Mutating a nanobody against a bacterial DUF4738 protein

The target is a bacterial protein containing a DUF4738 domain. The site spans several beta strands and nearby loops, where hydrophobic side chains lie among acidic ones. All structures and binding effects described here are computed, and none has been measured.

The target sequence is: MKISTCLCLLGFLACLSCKSDAKSGEAERTDLHVVAKPDMQDKSSERMPISDVTTRFRFRGKPCEAQVFRTPDETLPRVKDEEGNEYVDNRITLRITSEGKTLVDRSFTKDNFASVVEPRFLQHSIFEGLVYDTVTSQGVVFAASVSYPQSDLYVPIRLTLTSGGHIAMETEDLLDTYTDGGE

The binder is a nanobody that starts as: DVQLVESGGGLVQPGGSLRLSCAASGFTLSTNDVGWFRQAPGKEREFIGAINRALGKPFYAVSEWGRFTISRDNSKNTLYLQMNSLRPEDTAVYYCAARVVIEEELGKTKDYWGQGTLVTVSS

Predicted structure:
């Protein structure tokens, strides 16, 4: 795949009586002419598939539609794991419409979550997903995930988009703030 | 009505493994946030991990990543906690908890807790 044929430079190494009539075999001579392989080979980065999900819901009595579009974005910094594998990070756009009118049209990258995700975790993660969750009295709620690539180690982030267009973010560990009222 | 009942606690030696279960009734686990907590004697209740209802996969407190695994069986409406490489410091009462949607249009939820199951890690 990526170590295909590099062009080579051939060293001038002379002495080649190459009559190619001899195929002794398959002795592939290493044939190659095997020059030194350049270390400029393109190394493929891993990419998540493109995802385009539409969810229909009602908010304050009106029909709404959310479109979540995730795509690898080659302009973002690559993420490397401990073995040196590279991963392309994602951009996710969110568009919410109601009755033909656009209410939200936003683009997110993992850096949008820097206030709620520990910096070292964020550095090693990709923006894996954004999923419609529910509606609350405060707004429309989505769950985002920032994850080590190809791993079950991730941080869930709750995003609440209010009717005024503001976005509130908080980490999901707020579930653990059980409200044991009134014991 | 909503109930969460934990089971599977007991005495286990250091290095051992234990699987806890949480049987849920009165709501569907797969459409609500559900998770595990623990409380050691004299300490505050501590988050272990949960399954986010929207993302559908477990997430964990960073300190517990790797030793504990959360899963669920939707056909039995049961949440599990698999604990491996147990240490005396894991001795605690373990609680199942859920944040259950009670009014979807308004987004209201209510939190429910089980009564807990005791895990003791000791030789």
């Amino acid at each position: 795949m990526k170590i295909s044929t590099c062009l080579c430079l051939l060293g001038f190494l002379a002495c080649l009586s190459c009559k190619s009539d001899a195929k002794s075999g398959e002795a592939e001579r290493t044939d190659l002419h095997v020059v030194a392989k350049p270390d400029m080979q393109d190394k493929s980065s891993e990419r998540m598939p493109i995802s385009d999900v539409t969810t229909r819901f009602r908010f304050r009595g009106k029909p709404c539609e959310a479109q979540v579009f995730r795509t690898p974005d080659e302009t973002l910094p690559r993420v490397k794991d401990e073995e040196g594998n590279e991963y392309v990070d994602n951009r996710i756009t969110l568009r919410i419409t109601s009755e033909g009118k656009t209410l939200v049209d936003r683009s997110f990258t993992k850096d949008n979550f820097a206030s709620v995700v520990e910096p070292r975790f964020l550095q090693h993660s990709i923006f894996e997903g954004l999923v419609y969750d529910t509606v609350t009295s405060q707004g429309v709620v989505f769950a985002a995930s920032v994850s080590y690539p190809q791993s079950d180690l991730y941080v869930p982030i709750r995003l609440t988009l209010t009717s005024g267009g503001h976005i509130a973010m908080e980490t999901e560990d707020l579930l653990d703030t059980y409200t044991d009222g009134g014991e | 009505d909503v109930q969460l009942v934990e089971s599977g606690g007991g005495l286990v030696q250091p290095g051992g493994s234990l699987r806890l279960s949480c049987a849920a009734s009165g709501f569907t686990l797969s459409t609500n946030d559900v998770g595990w907590f623990r409380q050691a004697p004299g300490k505050e209740r501590e988050f272990i991990g949960a399954i986010n209802r929207a993302l559908g996969k477990p997430f964990y407190a960073v300190s517990e990543w790797g030793r504990f695994t959360i899963s669920r069986d939707n056909s039995k409406n049961t949440l599990y906690l698999q604990m491996n490489s147990l240490r005396p410091e894991d001795t605690a009462v373990y609680y199942c908890a859920a944040r259950v949607v009670i009014e979807e249009e308004l987004g209201k939820t209510k939190d429910y807790w089980g009564q807990g199951t005791l895990v003791t890690v000791s030789s």

Numbering is sequential along each chain and follows no antibody scheme. In the starting model, the binder's CDR2 loop lies across the strands, CDR3 meets the target backbone at V135 and S137, and the framework touches target L153 and Y178. Each mutant is made from the best design so far and compared with it.

1. What does A54R do in CDR2? Predicted binding is essentially unchanged, so the starting design stays. The alanine rests against target D133. Arginine keeps that contact, adds a salt bridge to D133 and a hydrogen bond to its backbone, and reaches target V131. Meanwhile, binder R53 trades its packing against D133 for a hydrogen bond, and binder L106 loses its backbone bond to target S137. The gains and losses may cancel.

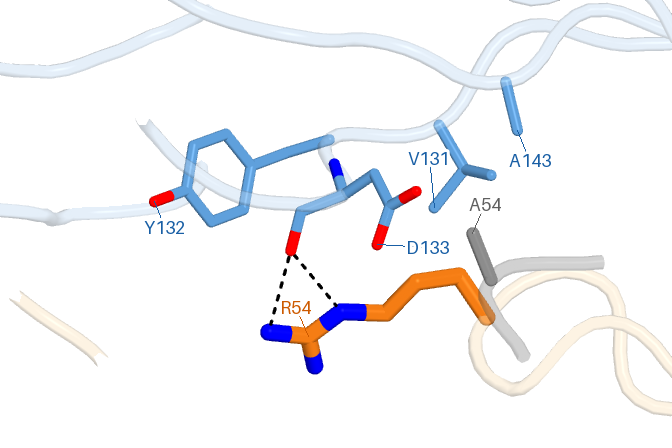
A54R is shown with the old side chain in gray, the new one in orange, and target V131, Y132, D133 and A143 in blue. Here and below, any dashes link polar atoms that lie close in one sampled model; the discussion ignores those that don't recur across predictions.

2. How does the neighboring mutation R53S fare? It ranks lower and is set aside. The arginine lies against target D133 and forms a salt bridge with it, whereas serine hardly reaches it, and the binder shifts position. A long, positive side chain seems to help locate CDR2 on this acidic spot.

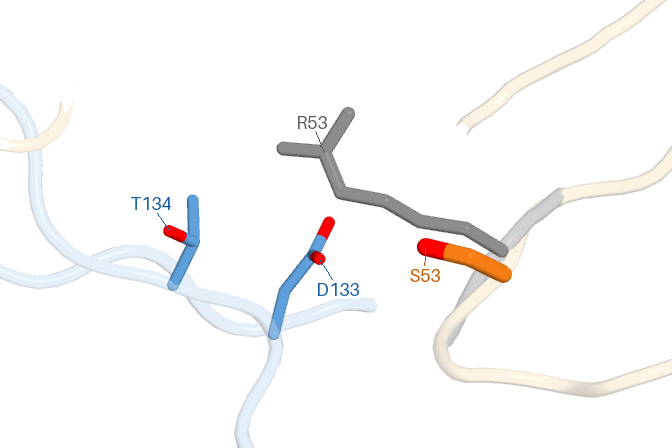
R53S is shown beside target D133 and T134.

3. What happens with A54D? The mutant is a far poorer predicted binder and is dropped. Alanine sits against target D133, but with aspartate the binder cannot be placed reliably, so there are no new contacts to interpret. Repulsion between neighboring carboxylates is a likely cause, especially since the larger, positive arginine is tolerated.

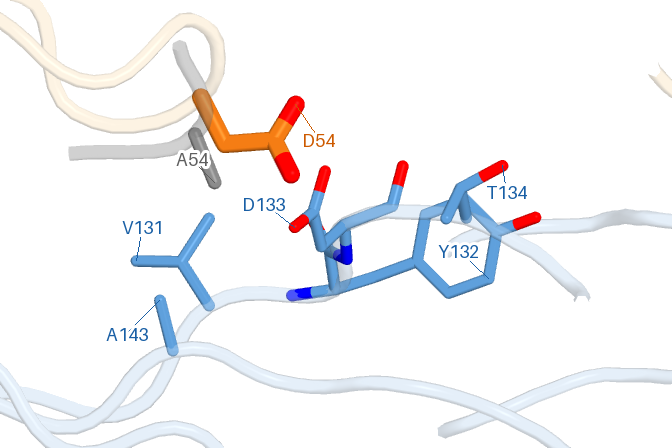
A54D is laid onto the earlier design's pose, near target V131, D133, T134 and A143.

4. What is the effect of F59K in CDR2? Predicted binding is improved, and this becomes the best design so far. Phenylalanine contacts target Y154, P156 and E172, while lysine keeps Y154 and P156 and exchanges E172 for L174. Binder A50 and N52 also settle against L174, and binder K57 gains a hydrogen bond to target S147, although CDR3 loses its backbone bonds to V135 and S137. Lysine's hydrocarbon stem plausibly preserves the packing while its charge suits the acidic surroundings.

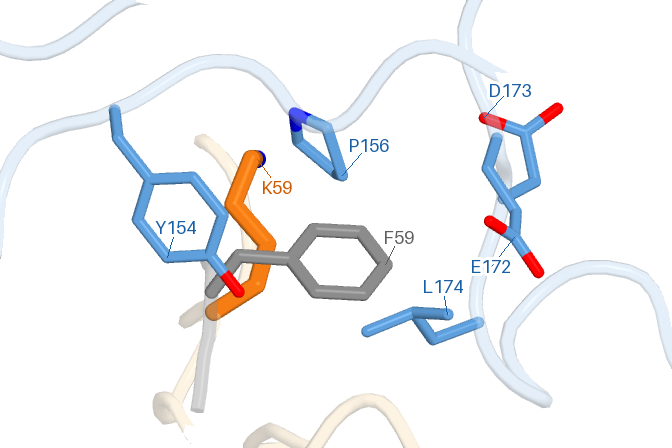
F59K is shown with target Y154, P156, E172 and L174.

5. How does L106T in CDR3 compare? It is predicted to be neutral and is not kept. Leucine and threonine both only graze target T136 and S137, which suggests that this side chain contributes little. Binder K57 loses contacts with target S151 and D152 at no evident cost.

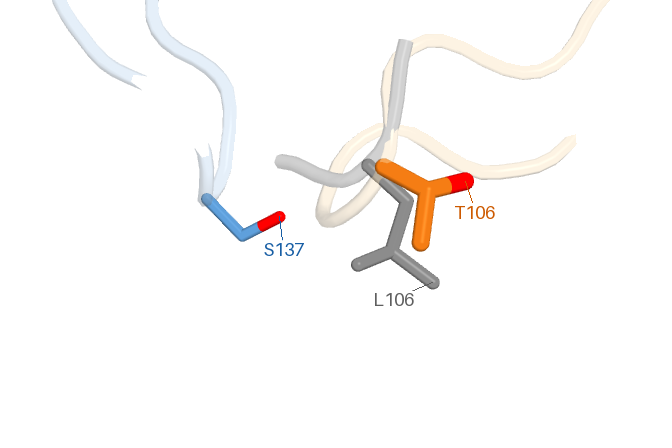
L106T is shown near target S137, with the old binder laid onto the new pose.

6. What comes of D33T in CDR1? Predicted binding is reduced, so aspartate stays. The aspartate lies close to the like-charged target E172. Threonine removes that pairing and contacts target L175, while binder L55 gains contact with target Y154. These changes look favorable and do not explain the result.

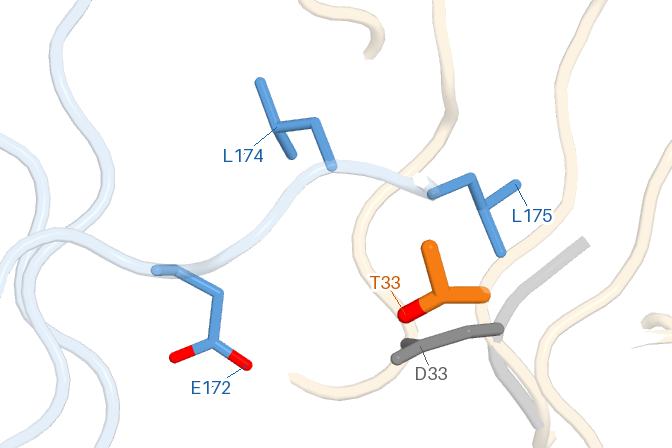
D33T is shown with target E172, L174 and L175.

7. Where does L55K in CDR2 rank? It ranks far lower and is discarded. The leucine nestles among target V131, A143, A144, S145 and P156, a largely nonpolar patch. With lysine, no dependable arrangement of the complex emerges. The probable reason is the cost of burying a charge where a hydrophobic side chain fits.

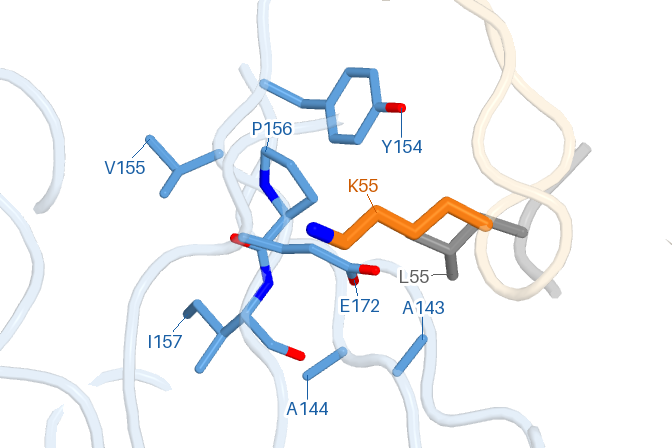
L55K is laid onto the earlier design's pose, among target A143, A144, Y154 and P156.

8. What does D111L do in CDR3? The modelled interface improves, and the mutation joins F59K in the best design so far. Aspartate only brushes target Y178, whereas leucine rests against T177. Binder R99 gives up contact with target L175 for a hydrogen bond to the D176 backbone. Binder K59 bonds to the backbone of target Y154 and binder K57 packs against target E128, although framework F47 loses target D176. Both the nonpolar contact and the removal of a negative charge near an acidic stretch may help.

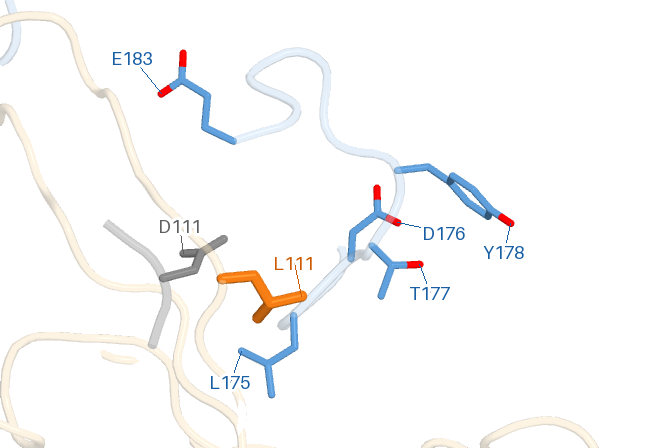
D111L is shown with target L175, D176, T177 and Y178.

9. What follows from A50M+L111H, in CDR2 and CDR3? The pair is predicted to be strongly deleterious and is not kept. Methionine touches target L174 and L175, as alanine does, while histidine lies against target Y178 in place of T177. Binder R99 loses its bond to target D176, and binder K57 loses its packing against target E128. Crowding at position 50 or a poor fit at 111 could be responsible, but the two cannot be separated here.

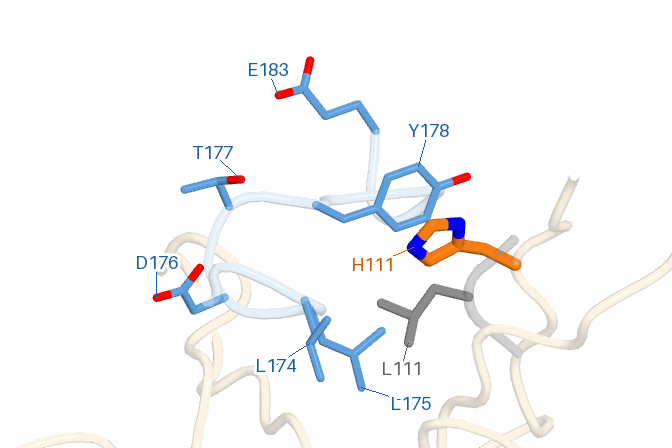
L111H is shown with target L175, D176, T177 and Y178.

10. How does the design respond to G35W in CDR1? Predicted binding is greatly reduced, and glycine stays. Glycine scarcely meets target L175. Tryptophan reaches T177, and framework F37 and W113 pick up target Y178, but binder A50, R99 and E104 lose their contacts with target L175, D176 and T134, respectively. The bulky ring appears to make its contact at the expense of the surrounding fit.

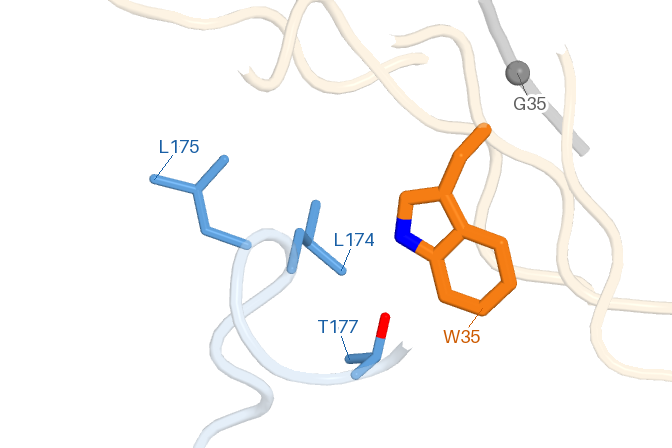
G35W is shown beside target L174, L175 and T177.

11. What about R99Y in CDR3? The mutant is a poorer predicted binder and is set aside. Tyrosine retains arginine's hydrogen bond to the backbone of target D176 and adds packing against L174, while binder N52 gains a bond to target E172. However, binder A50 loses target L175, and binder K59 loses its bond to target Y154. Those indirect losses may outweigh the gains.

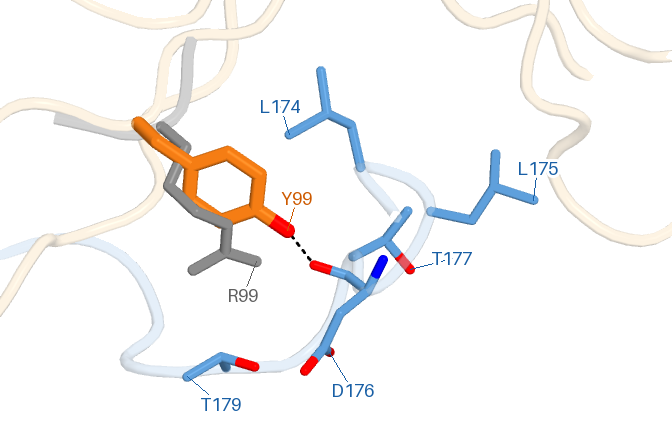
R99Y is shown with target L174, L175, D176 and T177.

12. How does L111G fare? It ranks lower, so leucine is retained. Leucine rests on target T177, but glycine makes no lasting contact. Binder K57 also loses contacts with target S151 and D152, and binder R99 loses its bond to target D176. This suggests that the leucine side chain itself contributes, beyond removing the original negative charge.

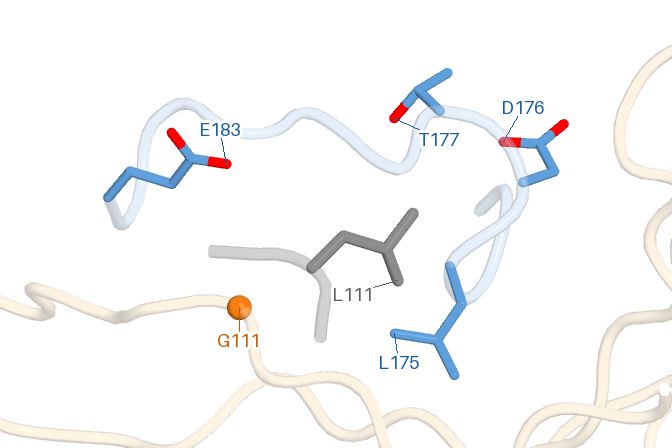
L111G is shown with target L175, D176, T177 and E183.

13. What is the effect of G35M? The modelled interface deteriorates sharply, and the mutation is dropped. Glycine lies just within reach of target L175, yet methionine finds no stable partner. The binder shifts, its L55 losing target V131 and its K57 losing target S151 and D152. Together with G35W, this implies that there is little room for a large side chain here, whether rigid or flexible.

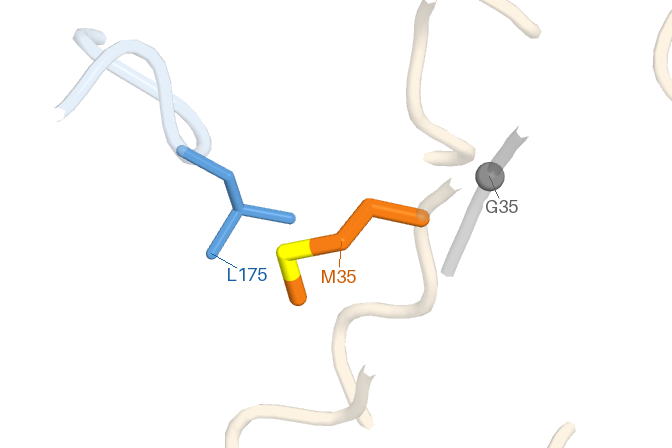
G35M is shown beside target L175.

14. Where does A54Y rank? It ranks far lower, and alanine stays. Alanine contacts only target D133, while tyrosine also covers V131 and A143 and hydrogen-bonds to E172. Next door, however, binder L55 loses its hold on target A143, A144 and P156. The ring seems to compete with that leucine for its patch, which the flexible arginine of A54R apparently avoids.

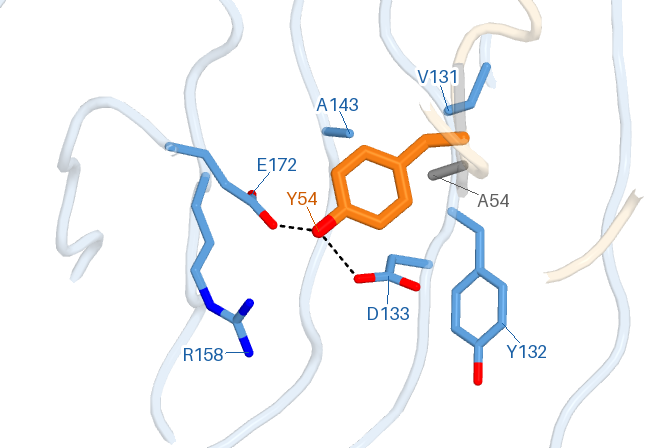
A54Y is shown with target V131, D133, A143 and E172.

15. What happens with K57I in CDR2? It is predicted to be strongly deleterious and is rejected. Lysine forms a salt bridge with target E128, hydrogen-bonds to S147 and the S151 backbone, and lies along D152 and Y154. Isoleucine retains only the packing and main-chain hydrogen bond with Y154. A short, nonpolar side chain cannot supply the rest of this polar network, which probably accounts for the drop.

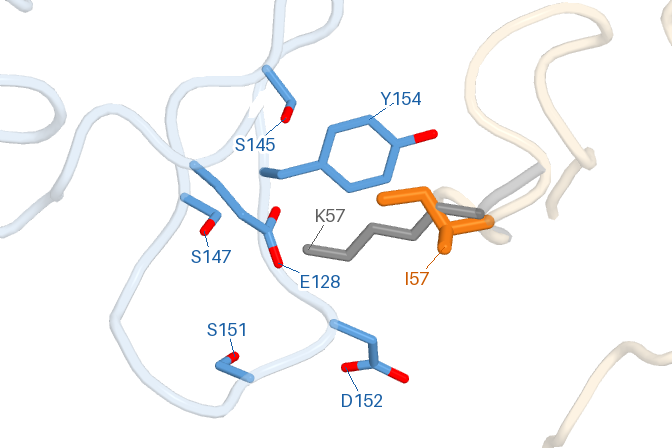
K57I is shown with target E128, S147, S151, D152 and Y154.

16. What does the charge swap R99E+E104R do in CDR3? It gives a better predicted binder, which becomes the best design so far. Position 99 loses its hydrogen bond to the backbone of target D176 and now only skims L175 and D176. Position 104 loses its bond to target T134 and lightly touches T134, V135 and T136. Binder N52 gains a hydrogen bond to target E172, but it does so with R99Y too. The contacts leave the improvement unexplained, and neither mutation can be credited alone.

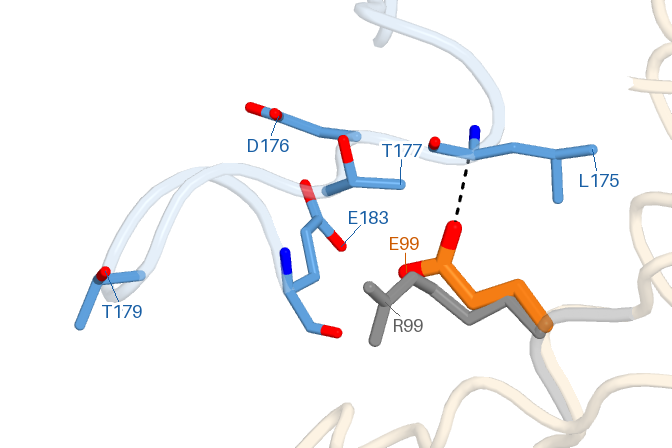
R99E is shown with target L175, D176, T177 and T179.

17. How does G107N+L111I in CDR3 compare? Predicted binding is about unchanged, so neither mutation is carried forward. Asparagine packs against target T136, which glycine only grazes. Isoleucine packs against target L175 and T177, which leucine only brushes in the best design so far. Binder R104 also gains a hydrogen bond to the backbone of target V135. The contacts do not reveal why this closer fit brings no predicted benefit.

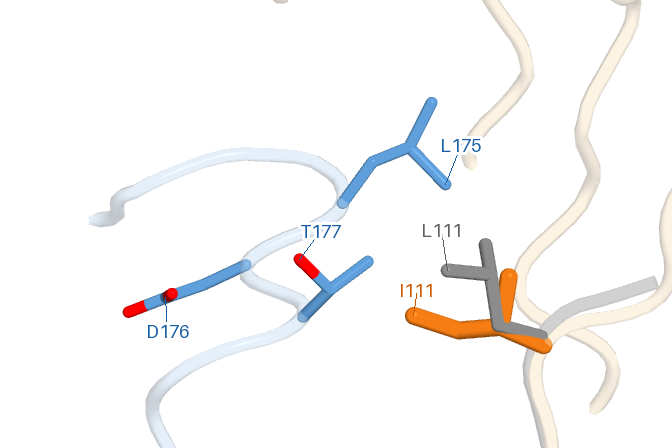
L111I is shown beside target L175, D176 and T177.

The best design overall carries F59K+R99E+E104R+D111L. It ranks far higher than the starting nanobody, and its interface is predicted with confidence.

Its sequence is: DVQLVESGGGLVQPGGSLRLSCAASGFTLSTNDVGWFRQAPGKEREFIGAINRALGKPKYAVSEWGRFTISRDNSKNTLYLQMNSLRPEDTAVYYCAAEVVIERELGKTKLYWGQGTLVTVSS

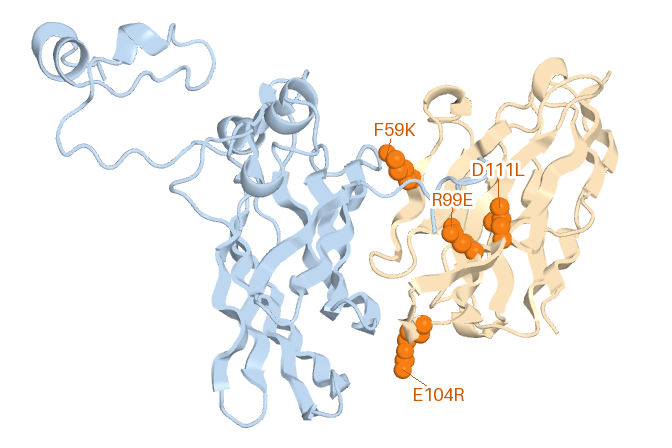
The whole final complex is shown with the target in pale blue, the binder in pale orange, and the side chains that differ from the start as orange spheres.

What does this target want from a binder? The predictions favor an interface carried by CDR2, with a hydrophobic center flanked by positive side chains. Binder L55 occupies the patch around target V131, A143 and P156. Binder R53 pairs with target D133, and binder K57 links target E128, S147 and S151. At binder position 59, lysine is preferred to phenylalanine against target Y154 and P156.

Along target L174 to T177, binder A50, N52 and the framework residues F37, F47 and W113 provide packing. Here the predictions favor an aliphatic side chain at binder position 111, with leucine ranking above aspartate and glycine. They also favor E99 with R104 as a pair, and D33 over threonine despite the acidic target.

In the binder, the predictions argue against bulk at position 35, an acid or a large aromatic ring at 54, a charge at 55, and loss of the long, basic side chains at 53 and 57. Added contacts alone are a poor guide to predicted binding, especially when they disturb those already made by L55 and K57.